# Nanobody mutations at the interface with an ArsR family regulator

The target is an ArsR family transcriptional regulator from a Candidatus Bathyarchaeota archaeon.

Target sequence: MNRLDRISKESDFYLLLTLSRGADTRKRILEALLSEAKNRSQIAKELNLNWRTVNRHLQILAEENMVKRSGFGQRTFYKLTPTGEEVIEISAKK

Starting nanobody, numbered sequentially: QVQLVESGGGLVQAGGSLRLSCAASGRTSSIRRMGWFRQAPGKERDIVAAIFVGSGITYYADSVKGRFTISRDNAKNTVYLQMNSLKPEDTAVYYCNAVLYDSATDELYPSWGQGTQVTVSS

Predicted structure:
Amino acid sequence: MNRLDRISKESDFYLLLTLSRGADTRKRILEALLSEAKNRSQIAKELNLNWRTVNRHLQILAEENMVKRSGFGQRTFYKLTPTGEEVIEISAKK
Amino acid sequence: QVQLVESGGGLVQAGGSLRLSCAASGRTSSIRRMGWFRQAPGKERDIVAAIFVGSGITYYADSVKGRFTISRDNAKNTVYLQMNSLKPEDTAVYYCNAVLYDSATDELYPSWGQGTQVTVSS
């Protein structure tokens, strides 16, 4: 991976987690998953957010391969991927 | 495949200090992150602090920033949580956590200690 590719990729992560609308919420969702896999209701309760908001952000995070969905129906859980873990690590660096 | 043994919990007065230790053994080369979580009665298990093994970068929950410090002894696969200026709100069972990477599945898996009680009296 060349230098321009790395810079662009890191900038995309920064935009997703710092500058875009909902970035703070997506960061909080990733942080909530540091402990264990959680379903949408657990995340919504923990962050004091409605279910639709949590679901929308989880779809964005899954699309970016930062979380992985498993299970089915109301037993759907989300967990961090290695990419999601790295994103939290990068965002914790100042 | 990783065993975590915690120590250092106990009863302490508000304003006091405690130091928690967690020794990892077994297949420790797969560990990507170590940290501390806590659970108070009737509440969910929340992150307190974490350290990313490769980079040494640390993470702290807002409620403990400036009071708690996580550190790691690479040679002993041991992490420490120095807890200063303790408050009654810090009363909880503290769990050591390690997150392992499995290259065969490209997934992360947690391992947990048994927990150690920290009680902060007013």

All structures and rankings here are computational predictions, untested by experiment.

Design 1. L108H ranks far lower than the starting design. In CDR3, Leu108 rests against the target's Thr81, Pro82 and Glu85 and makes a backbone hydrogen bond to its Lys79. The variant cannot be placed reliably, suggesting that a polar ring suits this patch poorly.

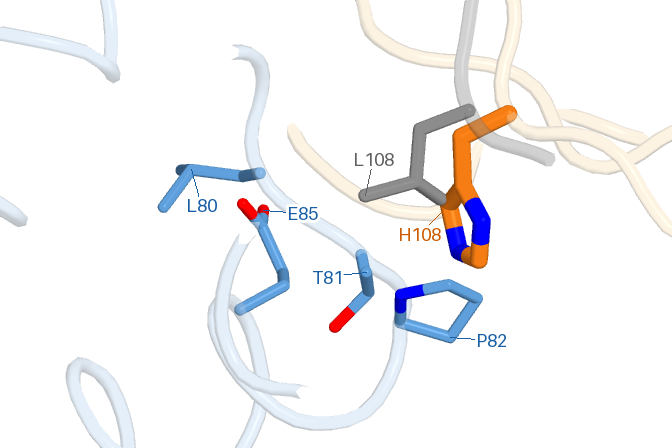
L108H overlaid on the earlier pose near target Leu80, Thr81, Pro82 and Glu85, with the old side chain gray, the new one orange and target residues blue. Each close-up shows one of several predicted models, with close polar atoms joined by dashes; the discussion ignores those that don't recur across predictions.

Design 2. I57W ranks about level with the start and is not kept. Ile57 in CDR2 lies along the target's helical Glu89, Ala92 and Lys93, whereas tryptophan meets Glu89 and Ile90. The larger ring seems to trade one set of contacts for another of similar worth.

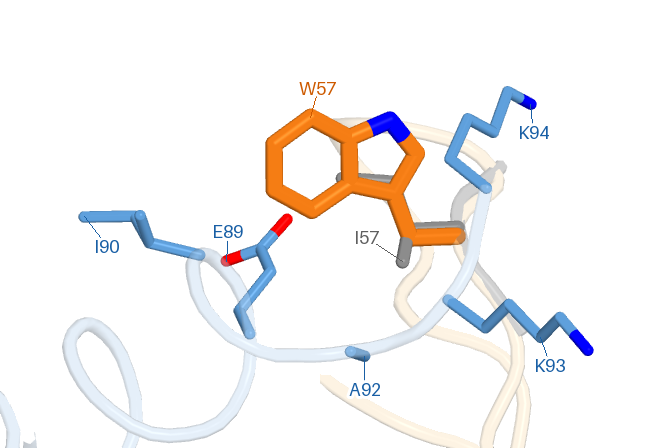
I57W beside target Glu89, Ile90, Ala92 and Lys93.

Design 3. T58S leaves the ranking essentially unchanged, so Thr58 stays. Either residue at this CDR2 position only grazes target Ala92, which probably explains why removing a methyl group matters little.

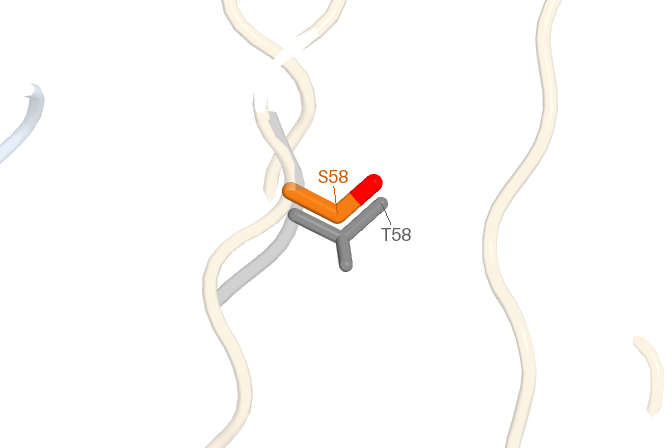
T58S, with no target residue near enough to draw.

Design 4. I57R with L108Q gives a poorer predicted binder than the start. Two aliphatic side chains that lay against the target become charged and polar, respectively, and no dependable pose emerges. Lost nonpolar packing is a plausible cause, but the two effects cannot be separated.

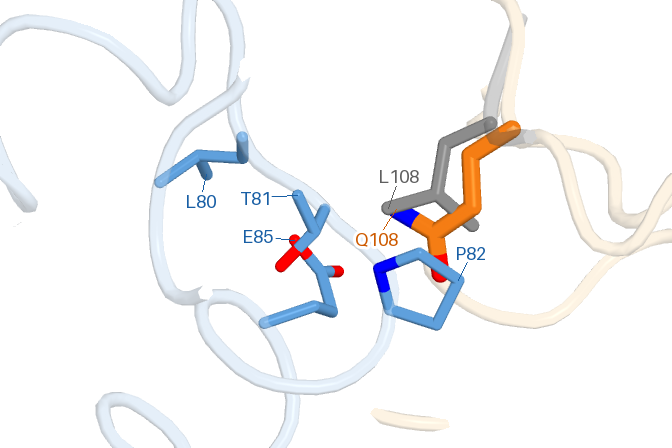
L108Q overlaid on the earlier pose near target Leu80, Thr81, Pro82 and Glu85.

Design 5. L108K ranks far below the start. Lysine might be expected to pair with nearby target Glu85, yet the binding mode becomes uncertain. A flexible, charged chain apparently cannot replace leucine's compact fit against target Thr81 and Pro82.

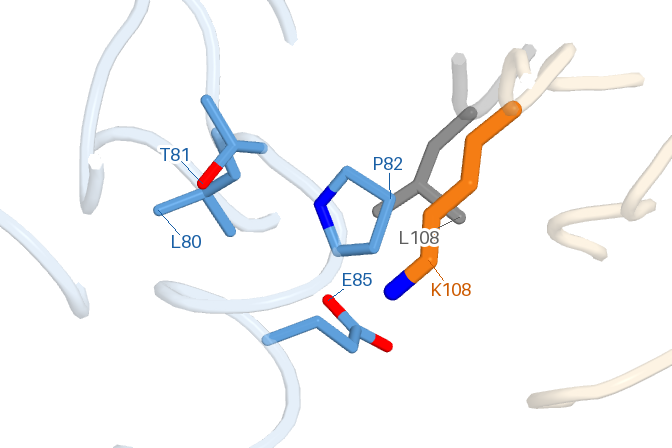
L108K superimposed on the earlier pose beside target Thr81, Pro82 and Glu85.

Design 6. R33N is a much poorer predicted binder than the start. Arg33 in CDR1 hydrogen-bonds to the backbone of target Leu34, forms a salt bridge with target Glu85 and lies against both. Short, neutral asparagine presumably cannot span these two helices, and no convincing complex is found.

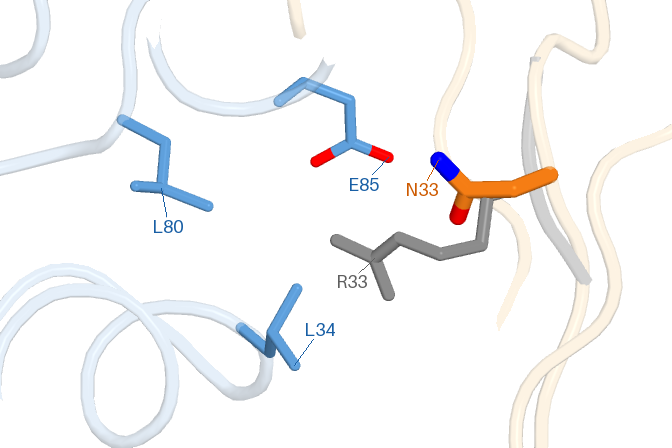
R33N overlaid on the earlier pose near target Leu34, Leu80 and Glu85.

Design 7. Together, R33Q and S55V rank far lower than the start. Glutamine lacks the charge that paired Arg33 with target Glu85, and valine lacks the hydroxyl with which Ser55 in CDR2 can bond to target Glu89. Either loss could explain why the pose is unresolved.

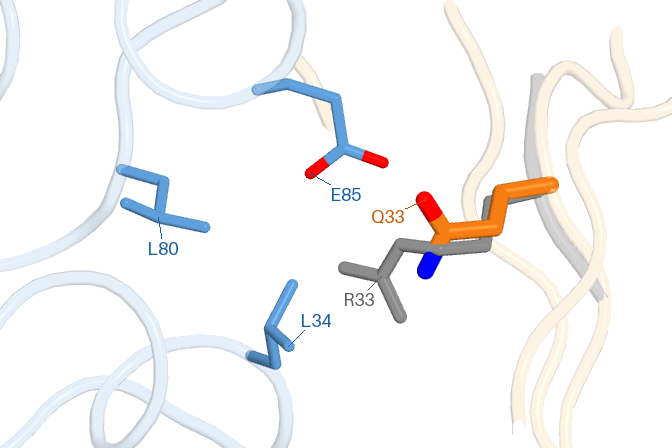
R33Q superimposed on the earlier pose beside target Leu34, Leu80 and Glu85.

Design 8. S55T ranks higher than the start and becomes the running best. Threonine preserves serine's hydrogen bond to target Glu89 and also presses against that residue. Its extra methyl group probably improves the fit without sacrificing the hydroxyl.

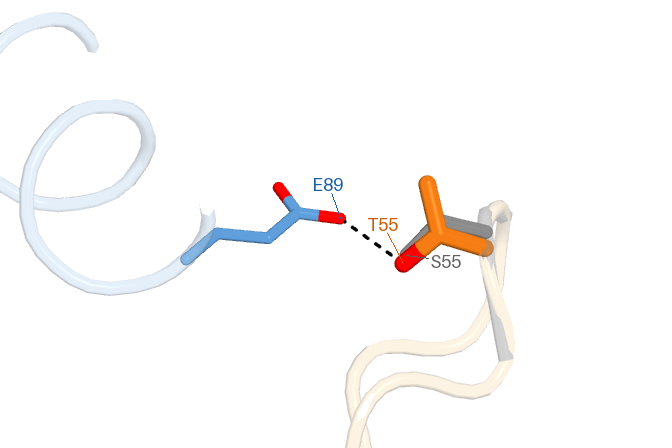
S55T beside target Glu89.

Design 9. F52L ranks far lower than the running best. Phe52 in CDR2 covers Glu85, Ile88 and Glu89 on a target helix, while the leucine variant has no trustworthy placement. Hydrophobicity alone seems insufficient here without a broad aromatic face.

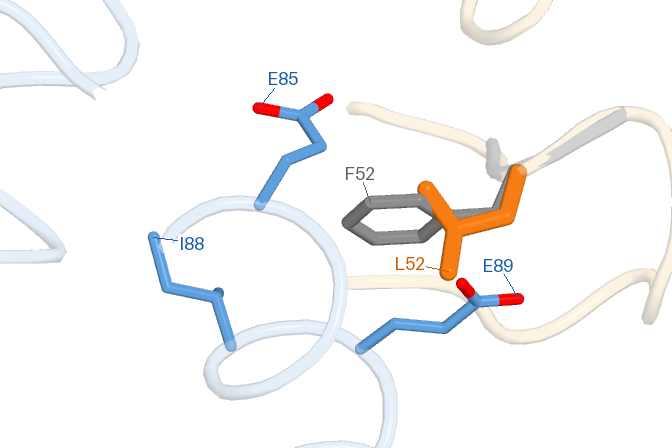
F52L overlaid on the earlier pose near target Glu85, Ile88 and Glu89.

Design 10. L108Y yields a much poorer predicted binder. Tyrosine keeps the backbone bond to target Lys79 and the packing on Pro82 and Glu85, but loses Thr81. The binder's Arg33 and Phe52 also stop packing against Glu85, so the bulky ring may disturb its neighbors. Binder Glu44 moves away from the like-charged target Glu36, evidently without compensating.

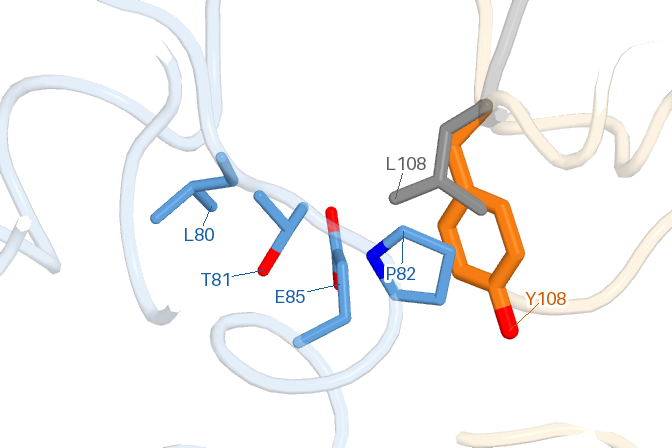
L108Y beside target Leu80, Thr81, Pro82 and Glu85.

Design 11. Y59K with N97Q ranks higher, and both join S55T in the running best. Lys59 in CDR2 retains tyrosine's contacts with target Glu31 and Leu34, reaches Ile88 and adds a salt bridge to Glu31. In CDR3, Asn97 had no stable partner, whereas the longer Gln97 hydrogen-bonds to the backbone of target Leu34 and Ser35. In the framework, Ile47 leaves target Leu34, and Glu44 no longer sits near target Glu36. Either mutation, or both, could supply the gain.

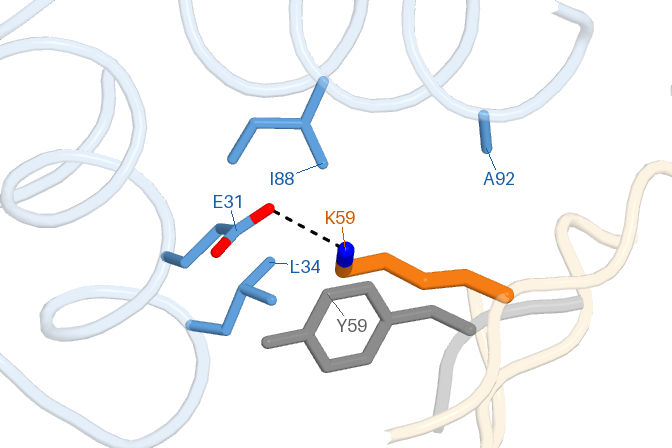
Y59K beside target Glu31, Leu34, Ile88 and Ala92.

Design 12. F52W is a better predicted binder and is carried forward. Tryptophan still covers target Ile88 and Glu89, and its indole NH, which phenylalanine lacks, allows a hydrogen bond to Glu85 in place of packing. The binder's Arg32 now touches target Glu85 and forms a salt bridge with Glu89. Binder Leu108 gains target Leu80, while binder Lys59 loses Ile88. The benefit may thus reflect both the new bond and adjustments around it.

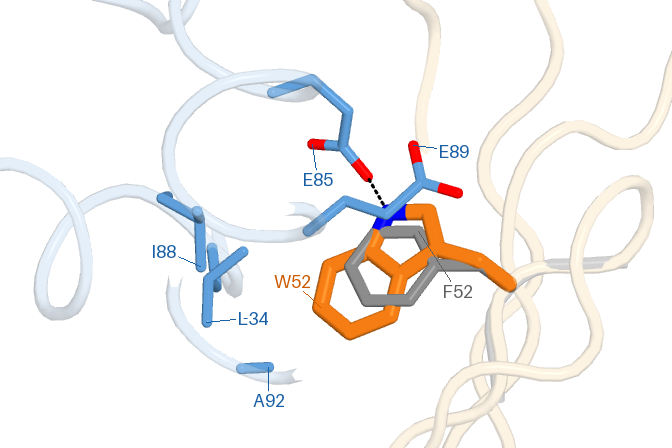
F52W among target Leu34, Glu85, Ile88, Glu89 and Ala92.

Design 13. With W52N, the design ranks far lower. Asparagine can donate a hydrogen bond but has no ring to lay across target Ile88 and Glu89, and no reliable pose results. As with leucine, the missing aromatic surface is a likely cause.

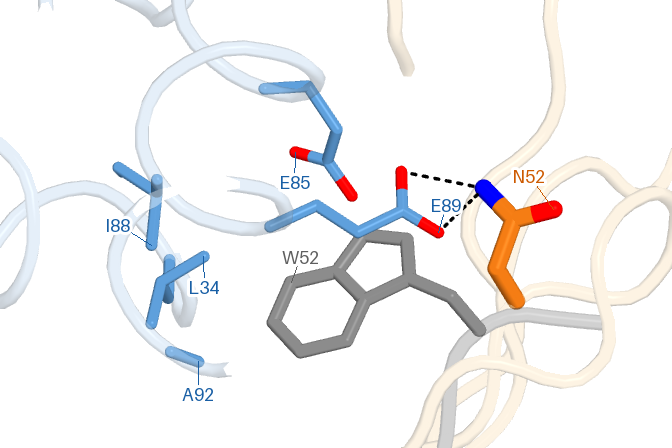
W52N among target Leu34, Glu85, Ile88, Glu89 and Ala92.

Design 14. The double reversion W52F and K59Y ranks below the running best. Phe52 loses the hydrogen bond to target Glu85 and touches only Glu89, while Tyr59 swaps the salt bridge with target Glu31 for a hydrogen bond. The contacts gained by binder Arg32 and Leu108 in design 12 disappear, although binder Ile47 returns to target Leu34. This fits the advantage of Trp52 but does not isolate the value of Lys59.

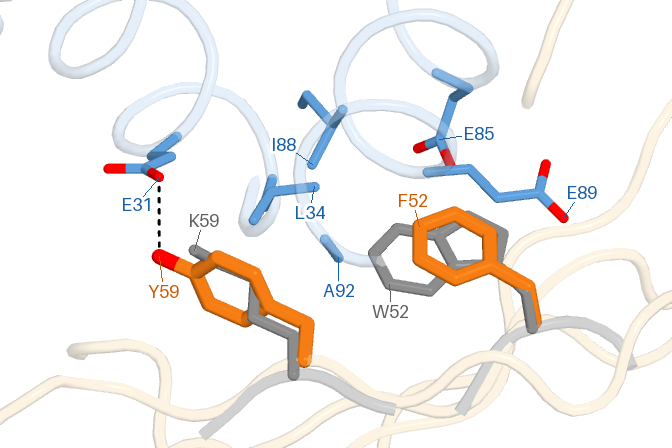
W52F and K59Y near target Glu31, Leu34, Glu85, Ile88 and Glu89.

Design 15. L108T is a poorer predicted binder than the running best. The backbone bond to target Lys79 survives, but packing against target Leu80, Thr81, Pro82 and Glu85 is lost. Threonine appears too short to cover this patch.

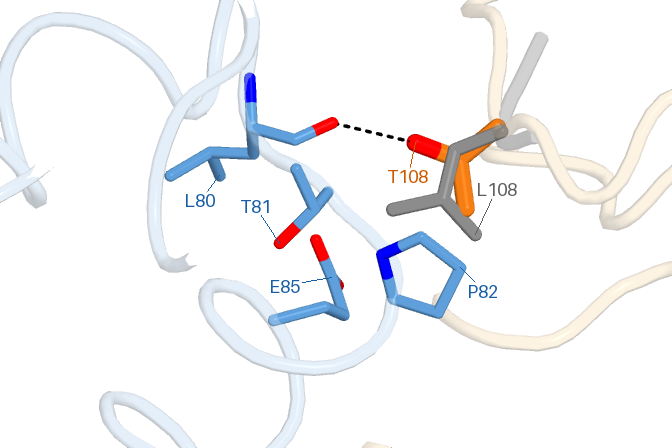
L108T beside target Leu80, Thr81, Pro82 and Glu85.

Design 16. R33W combined with E107H ranks far lower. The mutations remove the charges that paired Arg33 with target Glu85 and Glu107, in CDR3, with Lys68 and Lys79 on the target's strands. The complex cannot be modelled with confidence, and either change could be responsible.

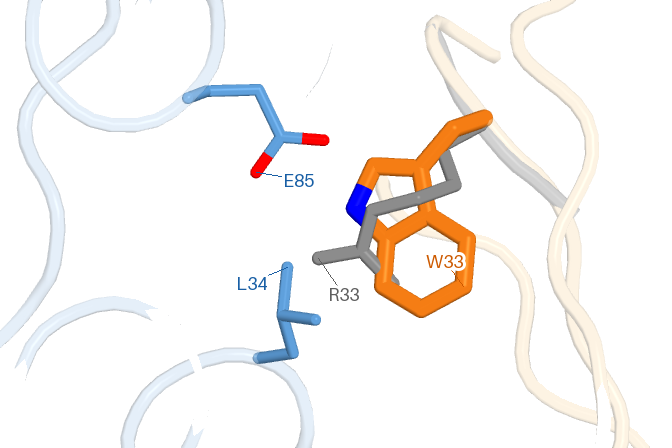
R33W overlaid on the earlier pose near target Leu34 and Glu85.

Design 17. R33L with E107Y is a much poorer predicted binder. Neither new side chain can form the original salt bridges, and the nanobody's placement is uncertain. Packing potential seems not to replace charge pairing, although Glu107 is never mutated alone.

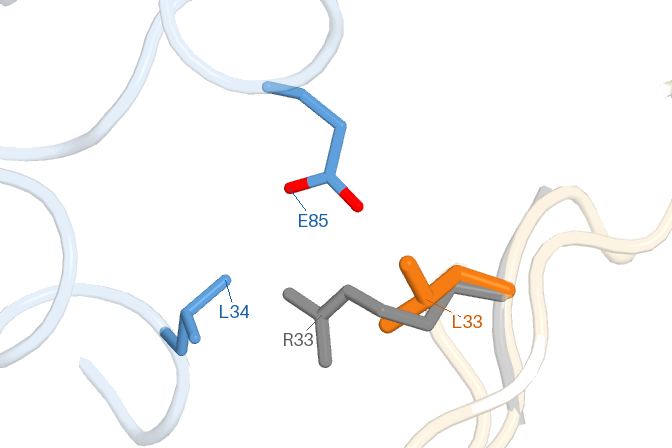
R33L superimposed on the earlier pose beside target Leu34 and Glu85.

The best overall is design 12, which carries F52W, S55T, Y59K and N97Q. It ranks far higher than the start, and its interface is predicted with confidence.

Final sequence: QVQLVESGGGLVQAGGSLRLSCAASGRTSSIRRMGWFRQAPGKERDIVAAIWVGTGITKYADSVKGRFTISRDNAKNTVYLQMNSLKPEDTAVYYCQAVLYDSATDELYPSWGQGTQVTVSS

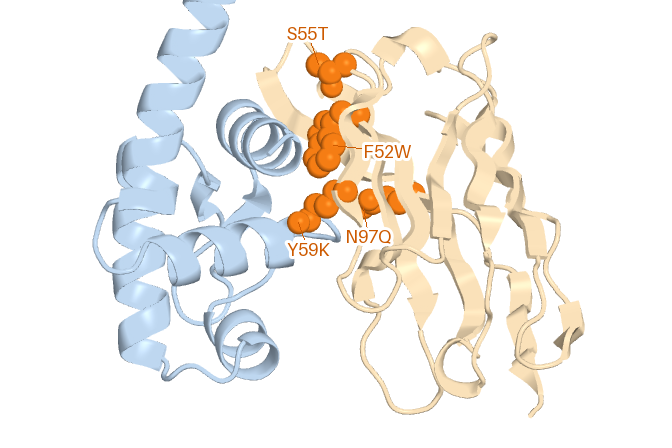
The final complex, with the target pale blue, the binder pale orange and the mutated side chains as orange spheres.

The predictions favor a binder built around Arg33, linking target Leu34 and Glu85; an aromatic residue at 52, preferably tryptophan, on the helix bearing Glu85 and Glu89; and Leu108, whose size and aliphatic shape seem to suit the patch around target Pro82. Threonine is preferred to serine at 55, opposite target Glu89. Lys59 and Gln97 are favored as a pair, reaching target Glu31 and the backbone of Leu34 and Ser35. Glu107 complements the target's Lys68 and Lys79, though its separate importance is untested. Binder positions 57 and 58 each tolerate a substitution without gain. The predictions argue against removing the charge at 33, losing the ring at 52, or placing polar, charged or aromatic side chains at 108.